# Mutating a helical minibinder against BaeR

The target is the two-component system response regulator BaeR, from Pseudomonadota.

Target sequence: MSTPAFQFEAPKAADILIVEDEPKLAELLQKYLAAAGYTSRHVAHGEDAVPQVQAQKPDLVLLDIMLPGRDGWQICQELRRFSDVPILMLTARAEEEDRLRGLELGADDYISKTPFSPREIVARVKAMLRRSRREQEVSMEGNNDDASSSSPLQIDDARHQASISGAPVSLTPLEFRLLKAFVAAPGQVFSRDQLLNHVHDECRSVTDRAIDTHIKNLRRKLEPFFPGHNAIQAIYGVGYVFELPSTDKQR

Starting binder: MNITEEELKEYIKFVIRVLKLLDDEEKKFFIEDSIEYLEELLETDLSDEMREMIEEFIKFLRS

Backbone model:
Amino acid sequence: MSTPAFQFEAPKAADILIVEDEPKLAELLQKYLAAAGYTSRHVAHGEDAVPQVQAQKPDLVLLDIMLPGRDGWQICQELRRFSDVPILMLTARAEEEDRLRGLELGADDYISKTPFSPREIVARVKAMLRRSRREQEVSMEGNNDDASSSSPLQIDDARHQASISGAPVSLTPLEFRLLKAFVAAPGQVFSRDQLLNHVHDECRSVTDRAIDTHIKNLRRKLEPFFPGHNAIQAIYGVGYVFELPSTDKQR
Amino acid sequence: MNITEEELKEYIKFVIRVLKLLDDEEKKFFIEDSIEYLEELLETDLSDEMREMIEEFIKFLRS
């Protein structure tokens, strides 16, 4: 008897079509799906849903029932004439009759937007994609989405120098590489092993215990520039995460 | 159903990644939802280490 995988389930690449007329909700859903490792596309008009499924062949459709023009029930029925794509219906109404109708028209699952639960939506998306066997693939090259953002912390890789608001920060080579790794992926939680891998080529004698010491020293060097803010936070049992305060709160 | 330690770590990483993407008003709602779920987990059968991990993460979210 083979045991189902002991393998840790990493985020799997999948492309998700969001059919939702409210732009703030669509943007929010895209943020949650991106944090879960998925890509997504958004259409605001129900009339565009079927052509988009035909052209892009998404791995899952998030479909709002209450769309202007063409309702989600009709879209679900039309999709089922040619596709087995997983469909998760979103509705502000959770009446039993509406749920049964959606399932009879071929929806795979149904979730209330009232109350809206981002965790529940992502969990259902994961579960539906797992049943459909999603491949893990997408490169994380764009994990750092701060290309247009302004940051007081600047890294000069050619000079191995960091500065904060124009003031140089004196870092050891190891501290510089740690800071560089953190700045390249703000909000990413790095385990000690991941941090060791980022510094491995230059500091082969570094141990797990040494990482904690270097993090402590780096944190101390950053503190004068961000008073009252711990830019490198320990997540107990998991690792370290980096976050700068907003410029409006930096004083 | 009991969450595994690996699943808990992945959930914590997910919450942190979402917080990176949200504005202040969106963060408030998401933090409240996340804490509510974490408190539900504390009522399940957890190892001492997992329980401490959740408790410390709730403190992090409230900070």

Every structure and outcome described here comes from a computed model of the interface, and none is a laboratory measurement.

## Trial 1: V18Q, M53R and F60L

Binder V18, in helix 1, becomes a polar glutamine. In helix 3, M53 becomes a charged arginine and F60 a smaller leucine. The starting design has no reliably predicted placement on the target, so the old residues have no known partners.

The variant ranks lower, and the starting design remains the parent, the design on which the next trial builds. The placement is still uncertain, so no contact explains the decline.

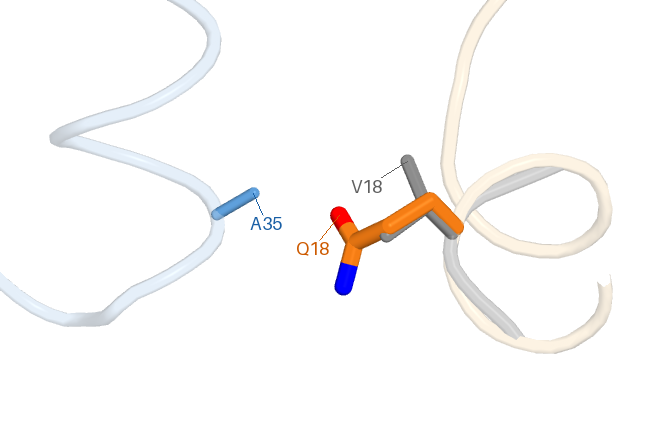
V18Q near target A35, with the old binder laid onto the new pose; in the close-ups the old side chain is gray, the new one orange and target residues blue. Dashes in these pictures mark polar contacts in a single prediction; a bond that most other predictions lack is treated as absent in the text.

## Trial 2: N2H

Binder N2, in the loop at the start of the chain, becomes histidine. The asparagine has no established contact.

The ranking is essentially unchanged, and the mutation is not kept. H2 only grazes target A5, and such a light touch between chain ends probably adds little.

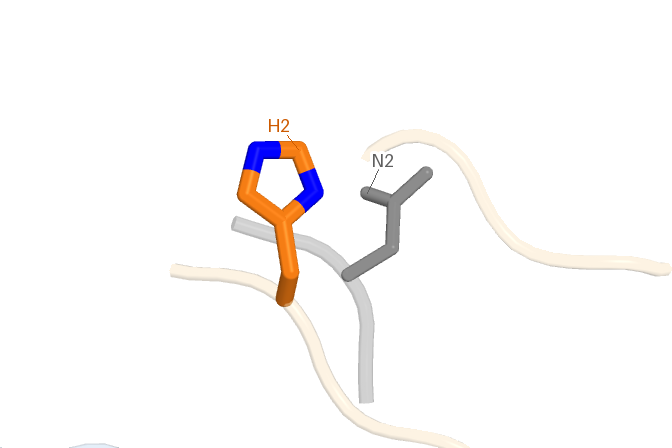
N2H, with no target residue near enough to be drawn.

## Trial 3: Y11N, F14G and M53G

Binder helix 1 gives up the aromatic rings of Y11 and F14, and helix 3 loses the side chain of M53. None has a known partner in the parent.

The predicted effect is negative, so the parent stays. Again the model cannot place the binder with confidence. Glycine tends to destabilize helices, and all three mutations remove nonpolar surface, but either explanation is conjecture.

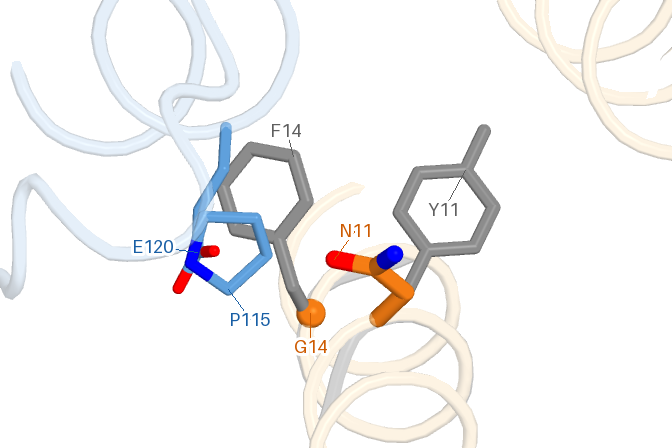
F14G and Y11N with target P115 and E120, the old binder laid onto the new pose.

## Trial 4: Y11F, L22F and F60I

Binder Y11 loses its hydroxyl, L22 in the loop after helix 1 becomes aromatic, and F60 becomes a branched isoleucine. The parent's contacts at these positions are unknown.

This combination also ranks lower and is dropped. All three side chains are hydrophobic, yet no dependable binding mode emerges, and there are no contacts from which to read a cause.

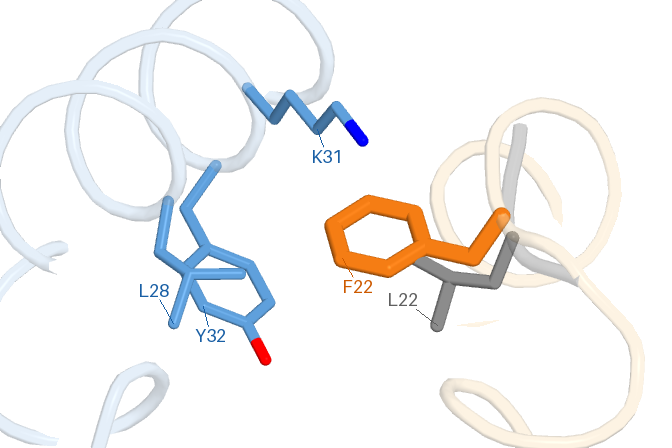
L22F with target L28, K31 and Y32, the old binder laid onto the new pose.

## Trial 5: V18A

Binder V18 in helix 1, still without an assigned partner, is trimmed to alanine.

The design is predicted to bind far better and becomes the parent. It now has a defined position on the target, with A18 just brushing target A35. Nearby, binder F14, R17 and L22 engage the target helix that carries K31, Y32 and A35.

So light a contact is unlikely to supply the gain itself. More plausibly, the branched valine crowds the target helix, while alanine leaves room for its neighbors to settle. Alanine also favors a helical backbone more than valine does.

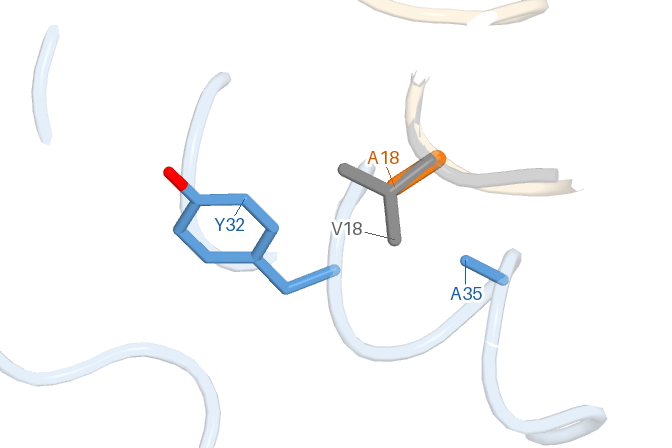
V18A beside target Y32 and A35.

## Trial 6: L22R

Arginine replaces binder L22, the loop residue that lies against target K31 and Y32.

The variant ranks far lower and is discarded. The model no longer finds a convincing placement. Leucine can cover the tyrosine ring and the hydrocarbon stem of the lysine, whereas arginine probably spoils that fit and brings a positive charge close to another.

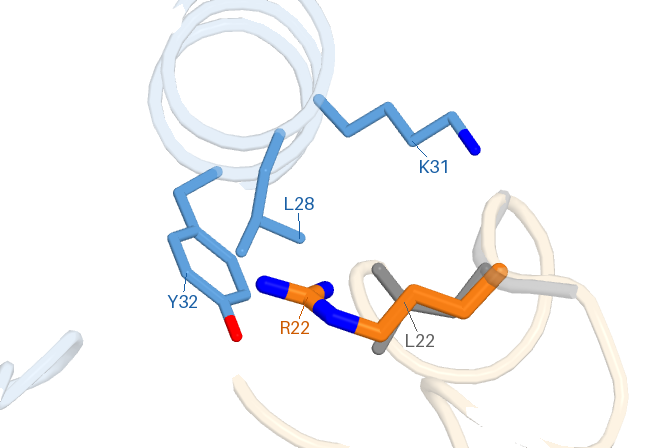
L22R with target L28, K31 and Y32, the variant laid onto the parent's pose.

## Trial 7: F14L, E26D and Y37W

Binder F14 rests among target Y32, A35, A36 and V122. In binder helix 2, E26 touches target L28 and forms a salt bridge with K31, while Y37 leans on target R119. The first two side chains shrink and the third grows.

The predicted effect is strongly negative, and the parent is retained. The binding mode becomes uncertain. Leucine may underfill the hydrophobic site, aspartate may fall short of the lysine, or tryptophan may be too bulky; the trial cannot separate these possibilities.

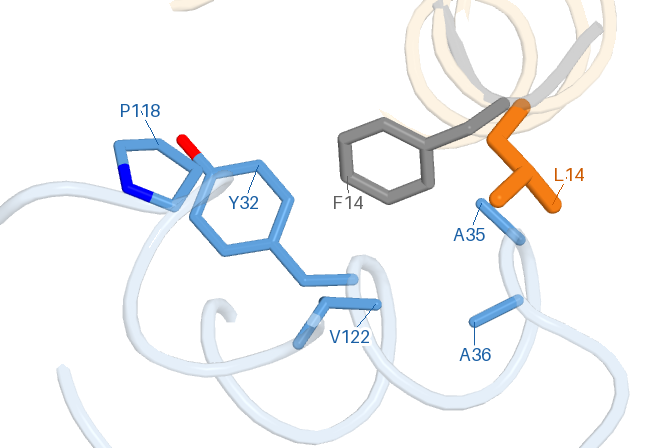
F14L with target Y32, A35, A36, P118 and V122, the variant laid onto the parent's pose.

## Trial 8: R17K, E26I and F30L

Binder R17, which lies on target A35 and hydrogen bonds to its backbone, becomes lysine. Binder E26, the partner of target L28 and K31, becomes isoleucine. In helix 2, leucine replaces F30, whose ring meets target Y32 and P118.

The result ranks far below the parent and is not carried forward. No trustworthy pose remains. Isoleucine cannot form the salt bridge, lysine has fewer hydrogen bond donors than arginine, and leucine lacks a flat face for tyrosine and proline. Any of these could contribute.

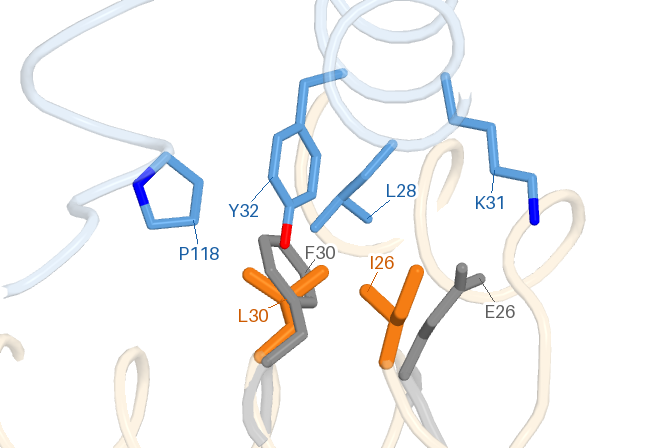
E26I and F30L with target L28, K31, Y32 and P118, the variant laid onto the parent's pose.

## Trial 9: I12L, K13A and F14W

All three mutations lie in binder helix 1. I12 and K13 make no persistent contact with the target, while F14 sits against target Y32, A35, A36 and V122.

The variant ranks higher and becomes the parent, with all three mutations kept. The pose shifts. W14 retains the phenylalanine's partners, extends to target P118 and R119, and hydrogen bonds to the backbone of Y32. Near the start of the target chain, F6 meets binder L12 and F8 lightly touches binder A13.

Tryptophan seems well suited here, since its larger ring spans two target helices and its NH can donate a hydrogen bond. Its share of the gain, however, is not isolated.

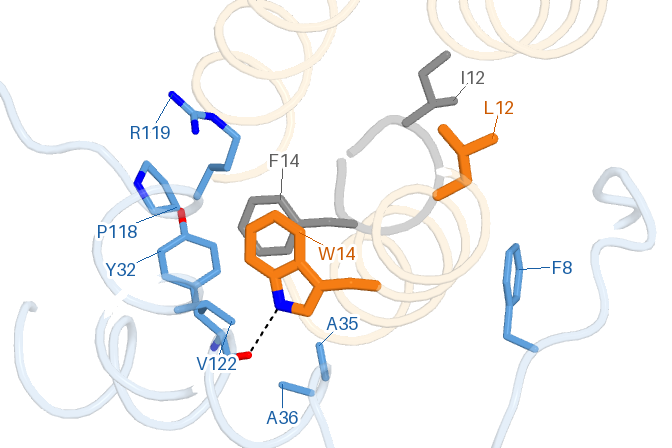
F14W and I12L with target F8, Y32, A35, A36, P118, R119 and V122.

## Trial 10: K9M, I16T and D33E

In binder helix 1, K9 has no lasting partner and I16 contacts target F6. In helix 2, D33 only skims target S117, P118 and R119. They become methionine, threonine and glutamate, respectively.

The predicted effect is positive, and this variant is the new parent. The pose moves again. M9 nestles against target V189, F190, S191 and V238, T16 meets target I235, and E33 lies on target P118. Unchanged binder residues gain partners too: L12 and M53 reach target V238, and A13 reaches I235.

The binder thus engages a second, largely hydrophobic patch. A flexible, uncharged methionine plausibly suits it better than lysine, although the gain belongs to the three mutations together.

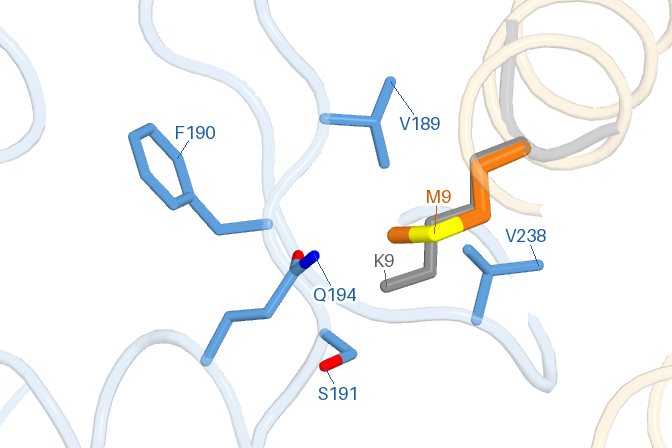
K9M with target V189, F190, S191, Q194 and V238, the old binder laid onto the new pose.

## Trial 11: E10K, D23E and E56H

Binder E10, in helix 1, forms a salt bridge with target K126 and is reversed in charge. Binder D23 in the loop, which grazes target K31, is lengthened. E56 in helix 3, in faint contact with target Y236 and G237, becomes histidine.

The variant is predicted to bind far worse, so the parent stands. None of the new residues holds a stable contact. Elsewhere, binder L21 parts from target A34, and target K31 loses both its contact with binder L22 and its salt bridge with E26. Repulsion between binder K10 and target K126 is a likely factor, but the other mutations may add to the damage.

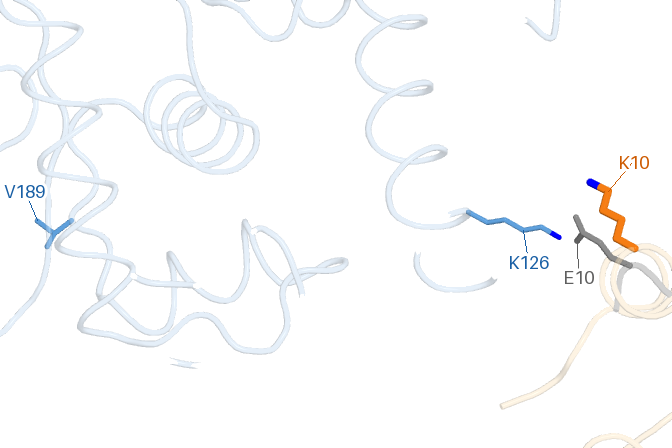
E10K with target K126 and V189.

## Trial 12: L12I, E33Q and D48P

Binder L12, which touches target V238, returns to isoleucine. Binder E33, lying on target P118, loses its charge. D48, in helix 3 and without a regular partner, becomes proline.

The ranking hardly moves, and the parent is kept. I12 contacts target I235 as well as V238, Q33 hydrogen bonds to the backbone of target F116, and P48 makes no lasting contact. The changes may each be tolerated, or their effects may cancel.

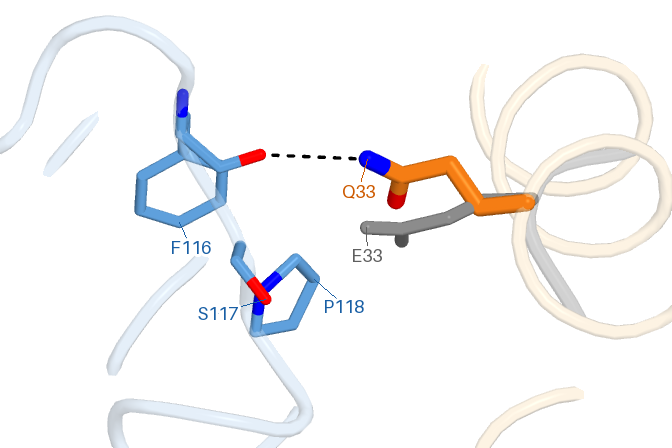
E33Q with target F116, S117 and P118.

## Trial 13: W14I, F30M and Y37M

Three aromatic binder residues become aliphatic. W14 lies among target Y32, A35, A36, P118, R119 and V122 and hydrogen bonds to the Y32 backbone. F30 contacts target Y32 and P118, and Y37 contacts target R119.

The design ranks far lower and is set aside. Its position on the target can no longer be predicted with confidence. The replacements are all hydrophobic, which suggests that ring size and shape, and perhaps the tryptophan's hydrogen bond, matter in this cluster. Which loss counts most is unresolved.

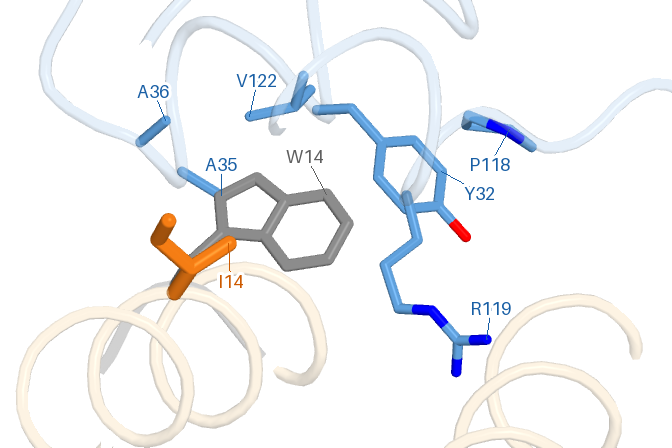
W14I with target Y32, A35, A36, P118, R119 and V122.

## Trial 14: E10R

Binder E10, the salt bridge partner of target K126, becomes arginine.

The mutation ranks lower, leaving the parent in place. R10 finds no stable partner. Binder M9 also loses target F190 and S191, and binder L12 loses V238. Since both variants with a positive residue here fare worse, the acid probably helps hold helix 1 in place, and reversing its charge appears to loosen the neighboring hydrophobic contacts.

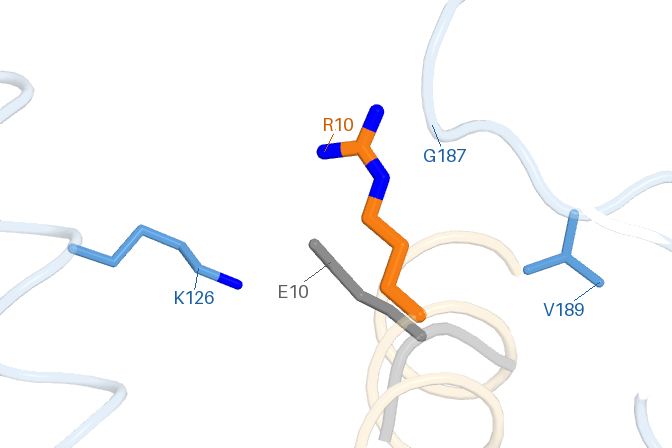
E10R with target K126, G187 and V189.

## Trial 15: E33Q

Binder E33, which rests on target P118, becomes glutamine, this time alone.

The predicted effect is neutral, and the parent is unchanged. As in trial 12, Q33 hydrogen bonds to the backbone of target F116. The charge seems dispensable, and the new bond may simply offset the lost contact with the proline.

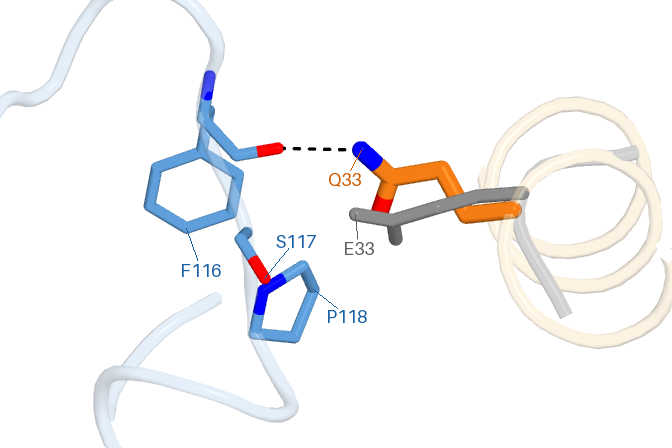
The single mutation E33Q with target F116, S117 and P118.

## What BaeR wants from a binder

The best design is that of trial 10, carrying K9M, I12L, K13A, F14W, I16T, V18A and D33E. It ranks far higher than the start, and its interface is predicted with confidence.

Final binder: MNITEEELMEYLAWVTRALKLLDDEEKKFFIEESIEYLEELLETDLSDEMREMIEEFIKFLRS

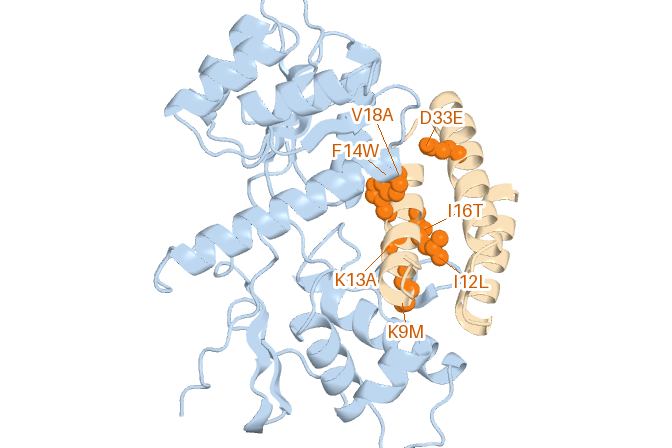
The final complex, with the target pale blue, the binder pale orange and side chains that differ from the start shown as orange spheres.

The predictions favor an aromatic cluster over the target surface formed by Y32, A35, A36, P118, R119 and V122. Binder W14 is central, with F30 against target Y32 and P118, and Y11 and Y37 against R119. Beside it they favor a small residue at binder position 18, the only single mutation to give a gain, and leucine at 22 against target K31 and Y32.

At the second patch, the favored design places nonpolar or small binder side chains: M9 by target V189, F190 and S191, L12 and M53 on V238, A13 and T16 on I235, and F60 on Y236. These are not tested individually.

Charges pair across the interface, with binder E10 meeting target K126, E26 meeting K31, and R17 meeting E243. Binder position 33 accepts glutamate or glutamine about equally.

The predictions disfavor a positive charge at binder position 10, arginine at 22 and valine at 18. On the weaker evidence of combined mutations, they also disfavor replacing the rings at 14, 30 and 37 with aliphatic side chains, or shortening or removing the acid at 26.